User: The target is a DUF4258 domain-containing protein from Streptomyces.

Target sequence: MSEWRFLRTPHTIDQIAGLPVEARLPALELIDALETDPYAITAPYGEDDGLTRAASFSDWGTMVILCNPITKRITLLAVVWTG

Starting minibinder: SEKNEVAEIALDAIERNADSKEFRKVIKKAVKMLRKYGRTANANAIENAIKQDLDKETLSDILIHAYLMLKQLPN

The predicted pose of the binder on its target:
């Protein structure tokens, strides 16, 4: 199976850099894990359209992403840190 | 139908490789349609994301996803 690619655009970099220091490594580790199979470690965000997904990278941190099953690309929509 | 019209507008913008301003405009149309069909959380996530200063590659990918979401809506 083809591996997925998480888009590491300036937008993604800025979102991670905006996190507290303790949150950055867990977020990067989630990004790496998502490239194996995002559907294995995410849940639907909102209505289950097979495209909008969410995953936690900590008890305090969540990502909302778009998965394109045709191109195998993952786009970051938001990262939330409540810690 | 109205959702099919918006989907066609999205596909046309993608195929013409339109600029970021047009991509945002079409994404906003898709967001309205997704809300109309009860996909509010999905639409809000997209709308909030495009308020940010996004590069064209990210906007293009979001528009492609919006197109796919529109195609899932019932007629």
């Amino acid at each position: 199976m083809s591996e997925w690619r998480f888009l590491r655009t300036p937008h993604t970099i800025d979102q991670i850099a905006g996190l507290p220091v303790e949150a950055r490594l867990p977020a990067l580790e989630l990004i790496d894990a998502l490239e194996t199979d995002p559907y294995a470690i995410t849940a639907p965000y909102g209505e289950d359209d097979g495209l909008t997904r969410a995953a936690s990278f900590s008890d305090w941190g969540t990502m909302v992403i778009l998965c394109n099953p045709i191109t195998k690309r993952i786009t970051l929509l938001a990262v939330v840190w409540t810690g | 139908s109205e959702k099919n019209e918006v989907a066609e507008i999205a596909l046309d913008a993608i195929e013409r490789n339109a600029d970021s301003k047009e991509f945002r405009k079409v994404i906003k149309k898709a967001v309205k349609m997704l809300r109309k069909y009860g996909r509010t959380a999905n639409a809000n996530a997209i709308e909030n994301a495009i308020k940010q200063d996004l590069d064209k590659e990210t906007l293009s990918d979001i528009l492609i996803h919006a197109y796919l979401m529109l195609k899932q809506l019932p007629n």

Reply: All structures and outcomes here are computed predictions, untested by experiment.

User: The first mutant puts valine in place of binder Ile62 and glutamate in place of His65, in helix 4. Ile62 touches target Leu77, while His65 contacts target Leu51 and Leu66 and hydrogen-bonds to the backbone of Cys67 and Asn68. What happens?

Reply: It ranks far worse than the starting design, which remains the parent. No reliable binding arrangement emerges. A negative charge beside leucines may be costly, though shortening residue 62 could also matter.

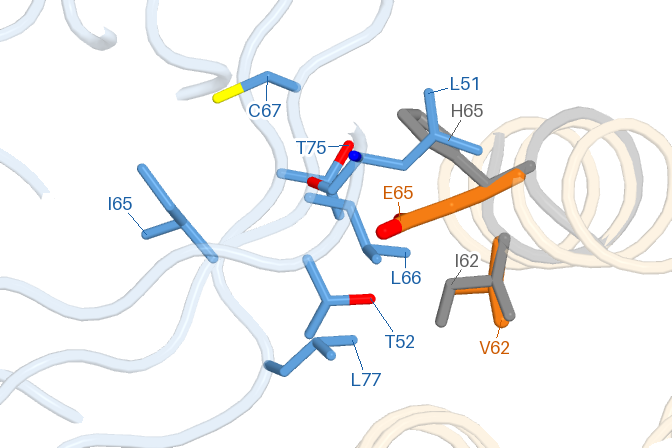
Glu65 and Val62 overlaid on the parent's pose near target Leu51, Leu66 and Leu77, with old side chains gray, new ones orange and target residues blue. In every panel, a dashed line is a polar contact in that particular model; some don't hold up in repeat predictions, and the text doesn't count them.

User: What about tyrosine in place of both Ala41 and Ala45 in binder helix 3? The first grazes target Tyr45 and Gly46, and the second rests against that same tyrosine.

Reply: This ranks far worse, and the binder cannot be placed with confidence. Two large rings probably crowd a close approach to the target's loop.

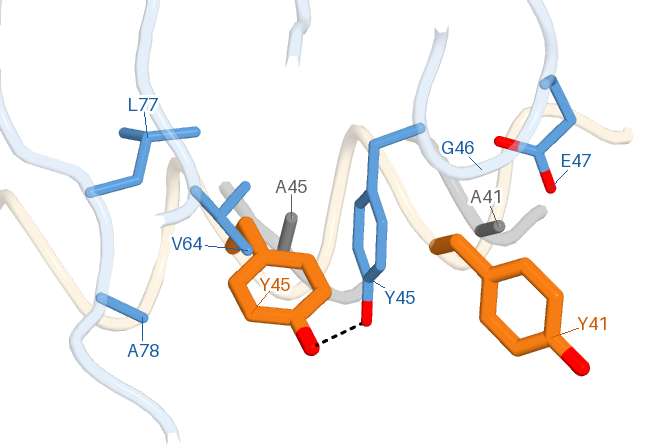
Tyrosines at binder positions 41 and 45, with target Tyr45, Gly46 and Glu47.

User: And leucine in place of binder Met69, with lysine in place of Gln72? These helix 4 residues respectively touch target Leu51 and hydrogen-bond to the backbone of target Asp49.

Reply: The pair ranks far worse. Without a dependable complex the cause is uncertain, but methionine's flexible reach or glutamine's hydrogen bond may be missed.

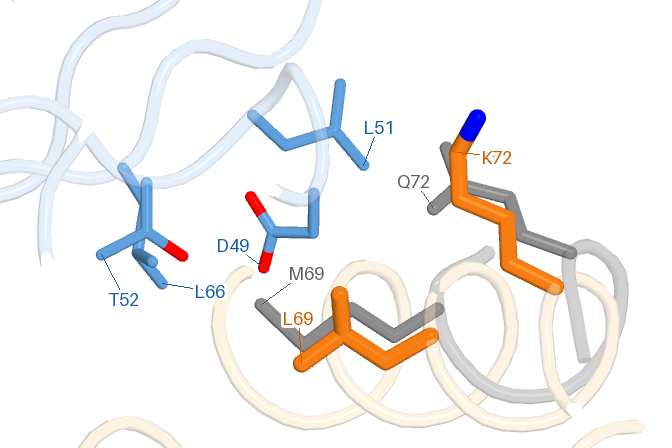
Changes to Leu69 and Lys72, near target Asp49 and Leu51.

User: Suppose the binder has valine in place of Ala45, which touches target Tyr45, and tyrosine in place of Gln72, the partner of target Asp49.

Reply: It ranks worse. Valine adds target Val64 and Leu77 to its contacts, while tyrosine trades target Asp49 for Leu51. Binder Asn42 and His65 also lose contacts, so the extra hydrophobic packing apparently fails to repay what is disturbed.

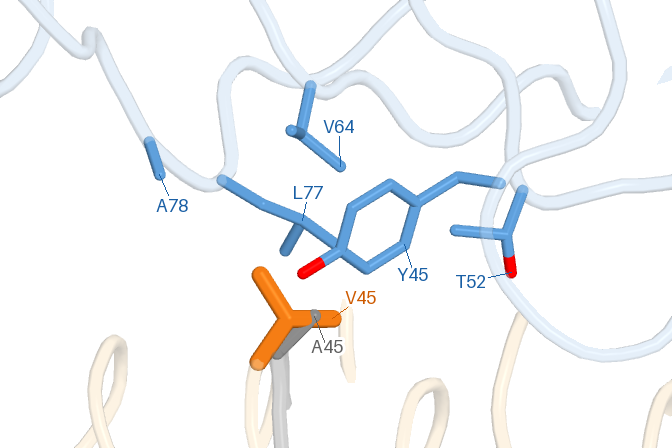
Valine in place of Ala45, beside target Tyr45, Val64 and Leu77.

User: How about glycine in place of the binder's loop residue Asp55 and alanine in place of Ile62? They touch target Thr9 and Leu77, respectively.

Reply: That ranks far worse, with no trustworthy docking. Glycine may loosen the loop, and alanine may leave a hydrophobic gap.

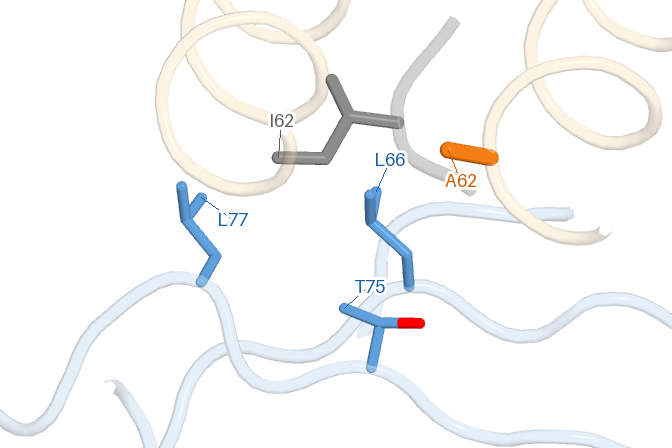
Alanine in place of Ile62, near target Leu66, Thr75 and Leu77.

User: What does phenylalanine in place of binder Ala41 do alone? The alanine just brushes target Tyr45 and Gly46.

Reply: The mutant ranks far worse and finds no convincing position on the target. Alanine's light contact probably does not mean there is room for a ring.

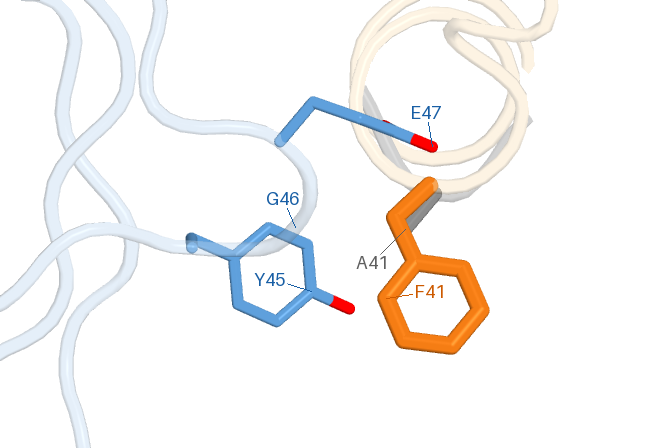
Phenylalanine in place of Ala41, with target Tyr45, Gly46 and Glu47.

User: Next is proline in place of binder Asn42, early in helix 3, and valine in place of Asp61, in helix 4. Asn42 hydrogen-bonds to target Asp49 and the backbone of Tyr45 and Glu47. Asp61 touches target Leu7 and bonds to Thr75.

Reply: This ranks better and becomes the parent. Proline sits against target Glu47, Asp49 and Thr52, while valine touches only target Thr75. The backbones of binder Thr40 and Ala41 gain hydrogen bonds to target Glu47. Proline may steady the helix's first turn, whose free amides suit an acidic partner, although this mutant does not separate the two changes.

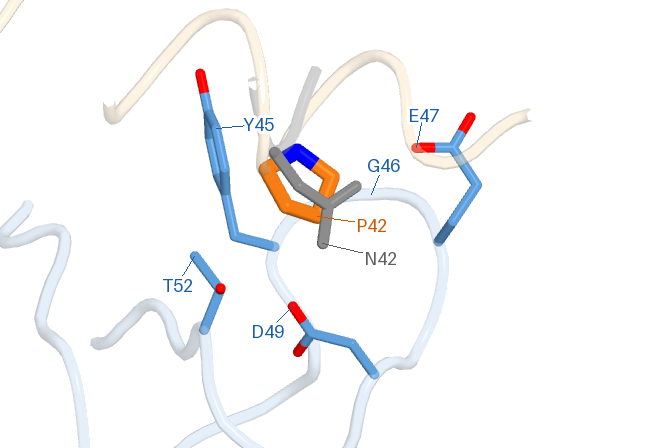
Proline in place of Asn42, near target Glu47, Asp49 and Thr52.

User: In the binder's loops, what about asparagine in place of Gly38 and threonine in place of Asp55? They only skim target Glu47 and Pro10, respectively.

Reply: The result ranks far worse, with no reliable complex. Such faint contacts do not explain it; altered loop shape might.

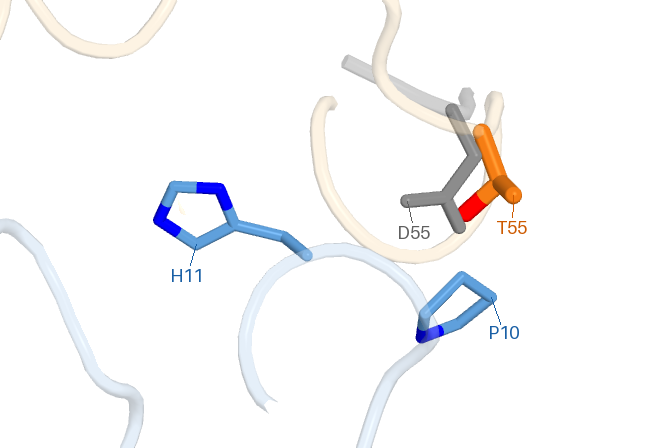
Threonine in place of Asp55, with target Pro10 and His11.

User: And lysine in place of binder Asp55, near target Pro10, with tyrosine in place of Leu68? That helix 4 leucine lightly touches target Leu51, Asn68 and Ile70.

Reply: It ranks far worse, and its placement is unresolved. Either the charge reversal or the bulkier ring could be responsible.

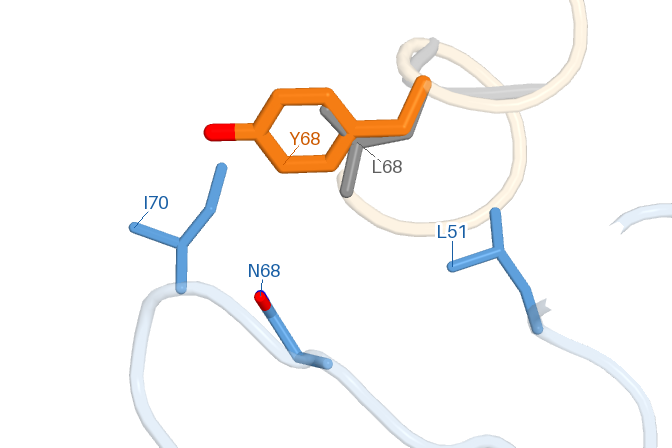
Tyrosine in place of Leu68, overlaid on the parent's pose near target Leu51, Asn68 and Ile70.

User: Consider valine in place of binder Ala49 and isoleucine in place of His65. The helix 3 alanine grazes target Leu77, and the histidine lies against target Leu66, Cys67 and Asn68.

Reply: Together they rank far worse, leaving no credible interface to inspect. One or both branched side chains may fit poorly against the target's strands.

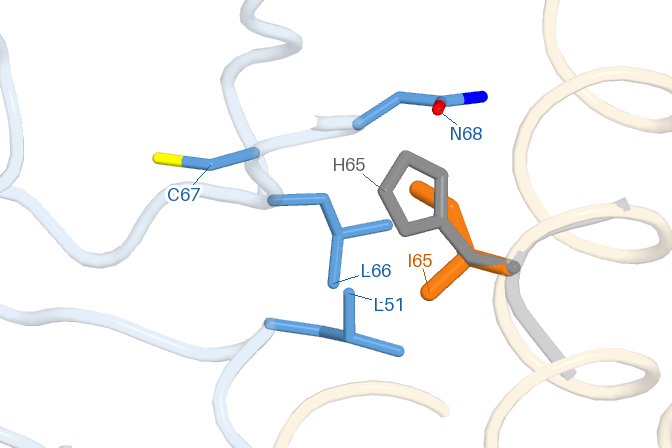
Isoleucine in place of His65, overlaid on the parent's pose near target Leu51, Leu66 and Asn68.

User: What about isoleucine in place of binder Ala41, which now touches target Tyr45 and bonds through its backbone to target Glu47?

Reply: This ranks far worse, without a dependable binding arrangement. Aliphatic bulk fares like aromatic bulk here, suggesting that size is the obstacle.

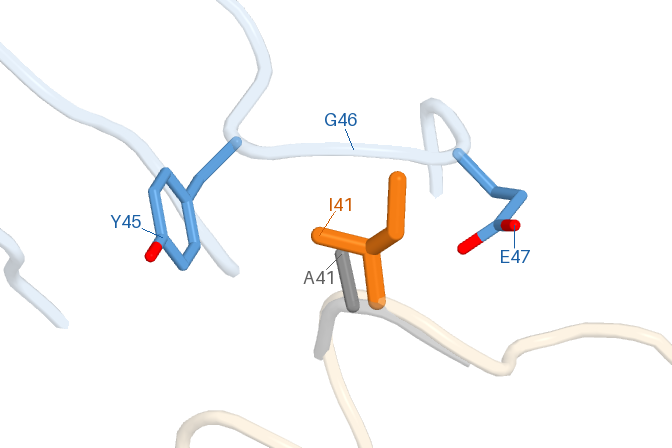
Isoleucine in place of Ala41, with target Tyr45, Gly46 and Glu47.

User: How does the binder fare with arginine in place of Lys28 and aspartate in place of Val61? Lys28, in helix 2, has no consistent target contact, and Val61 touches target Thr75.

Reply: It ranks better, and both changes pass into the parent. The restored aspartate touches target Leu7 and Thr75 and forms a salt bridge with target Arg73, as binder Glu57 now does too. Arg28 makes no lasting contact, so aspartate seems the likelier contributor. That also suggests proline drove the earlier gain.

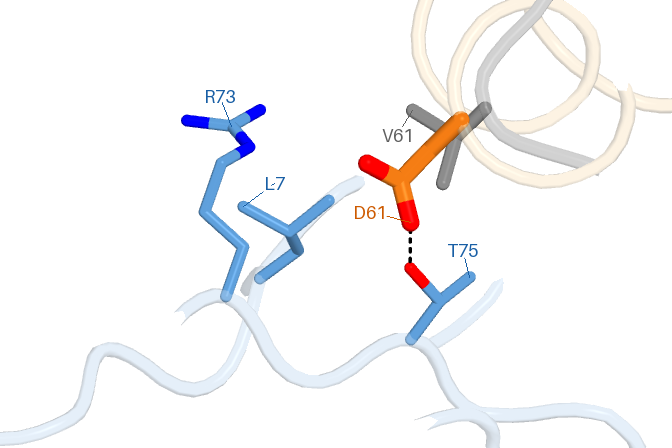
Aspartate in place of Val61, near target Leu7, Arg73 and Thr75.

User: And valine in place of binder His65 alone? The histidine contacts target Leu66, Cys67 and Asn68, hydrogen-bonding to the backbone of the latter two.

Reply: This ranks far better and is the new parent. Valine gives up those bonds and nestles against target Leu51, Leu66 and Asn68, while binder Asp61 gains a hydrogen bond to that asparagine. A compact nonpolar group probably suits the two leucines better than histidine's polar ring.

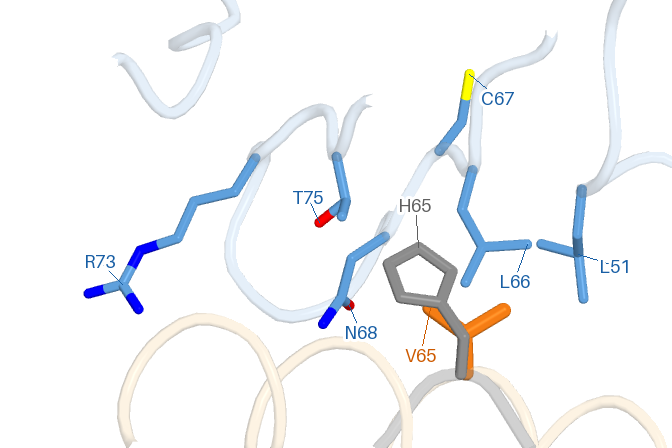
Valine in place of His65, beside target Leu51, Leu66 and Asn68.

User: What follows from serine in place of binder Leu54 and glutamine in place of Thr58? The loop leucine touches target His11; the helix 4 threonine skims target Leu7, Thr9 and Thr75.

Reply: The ranking is about the same, so the parent stays. Serine loses the leucine's contact, but glutamine reaches target Thr9 and Thr75, and binder Asp53 engages target Thr9 and His11. Gains and losses may cancel.

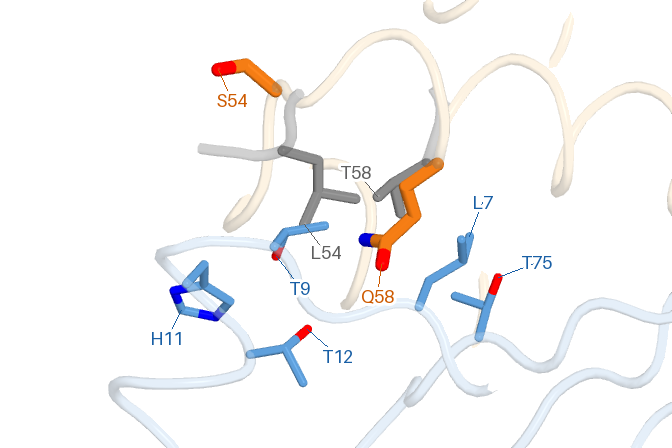
Changes to Ser54 and Gln58, near target Thr9, His11 and Thr75.

User: What about serine in place of binder Thr58, at that same light contact with target Leu7, Thr9 and Thr75?

Reply: It ranks roughly level and is not kept. Serine brushes the same residues, suggesting that threonine's methyl group contributes little.

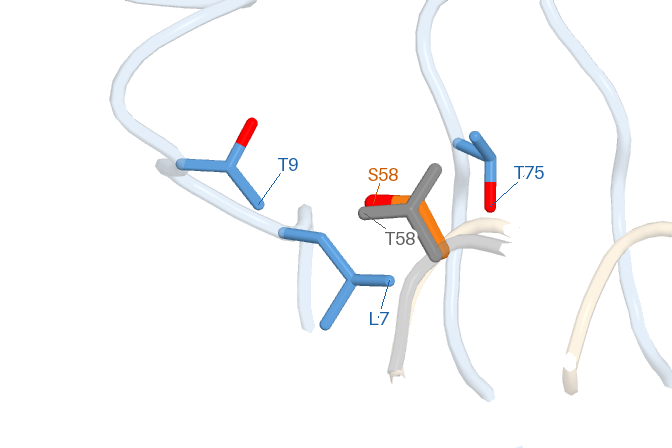
Serine in place of Thr58, with target Leu7, Thr9 and Thr75.

User: Now take arginine in place of binder Gly38, which grazes target Glu47, and isoleucine in place of Val65, which meets target Leu51, Leu66 and Asn68.

Reply: The combination ranks worse. Both positions keep their partners, but binder Thr40, Ala41 and Pro42 lose their hold on target Glu47. Arginine may reshape the loop before helix 3, or the larger isoleucine may shift the binder.

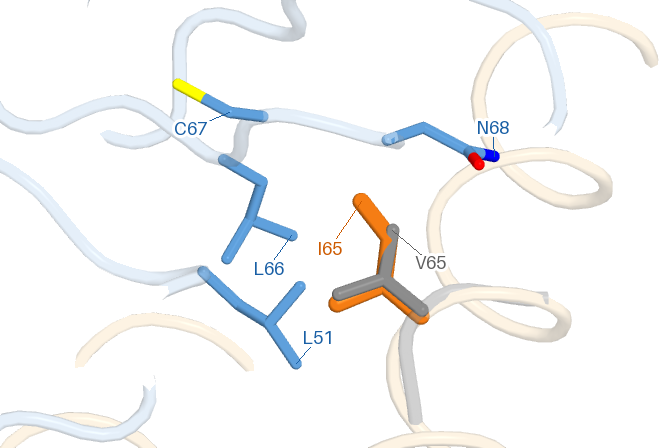
Isoleucine in place of Val65, near target Leu51, Leu66 and Asn68.

User: And arginine in place of binder Pro42, which rests against target Glu47 and Thr52?

Reply: It ranks worse. Arginine gains a salt bridge with target Asp49 and a bond to the backbone of target Glu47, yet the backbone bonds from binder Thr40 and Ala41 disappear. The shape of this turn seems to matter more than an added charge pair.

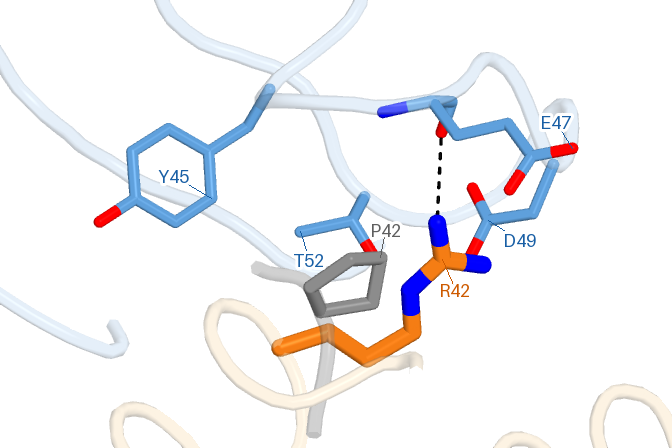
Arginine in place of Pro42, near target Glu47, Asp49 and Thr52.

User: What about asparagine in place of binder Asp61? The aspartate touches target Leu7, hydrogen-bonds to target Asn68 and Thr71, and pairs with target Arg73.

Reply: The ranking hardly moves, and aspartate stays. Asparagine keeps both hydrogen bonds, while binder positions 57 and 61 lose their salt bridges to target Arg73. The charge therefore appears dispensable in this parent.

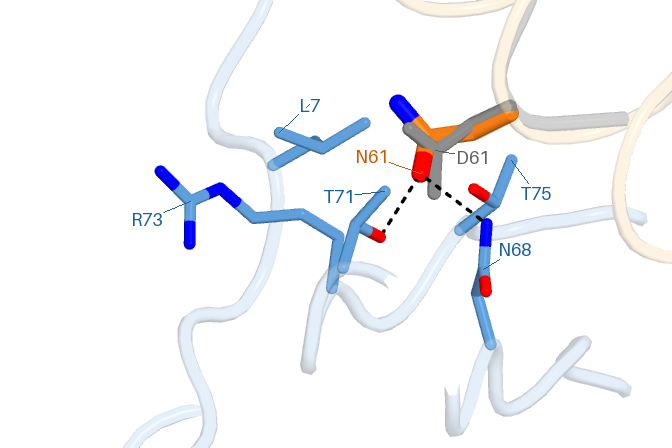
Asparagine in place of Asp61, with target Asn68, Thr71 and Arg73.

User: Which design is best overall, and what does this target want?

Reply: The best carries Arg28, Pro42 and Val65, with Asp61 restored. It ranks far better than the start and has a confidently predicted interface.

Its sequence: SEKNEVAEIALDAIERNADSKEFRKVIRKAVKMLRKYGRTAPANAIENAIKQDLDKETLSDILIVAYLMLKQLPN

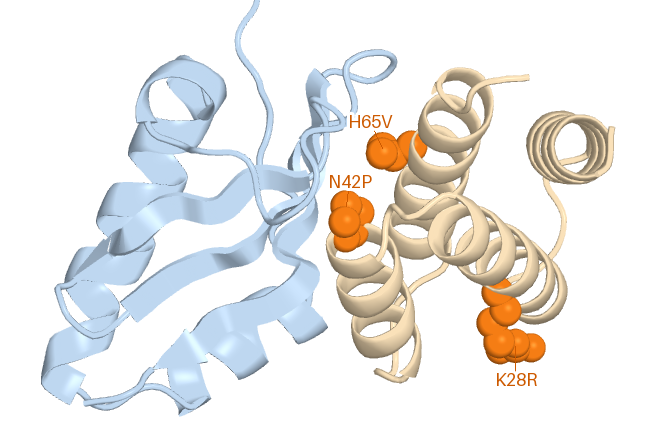
The final complex, with the target pale blue, the binder pale orange and side chains that differ from the start as orange spheres.

The predictions favor an interface carried by binder helices 3 and 4. In helix 3, they favor proline at 42 and small alanines at 41 and 45 against target Tyr45, with the backbone of binder residues 40 and 41 bonding to target Glu47.

In helix 4, the clearest preference is compact, nonpolar valine at 65, against target Leu51 and Leu66. Binder position 61 suits a hydrogen-bonding aspartate or asparagine facing target Asn68 and Thr71. Binder Ile62, Leu68 and Met69 supply hydrophobic packing, and Gln72 bonds to the backbone of target Asp49. These four look worth keeping, though they are only ever changed in pairs. Binder positions 54 and 58 appear more forgiving.

The predictions disfavor bulk at binder position 41 and arginine at 42. Paired changes also suggest caution at Gly38, Ala45, Ala49 and Asp55 of the binder, even where their contact with the target is light.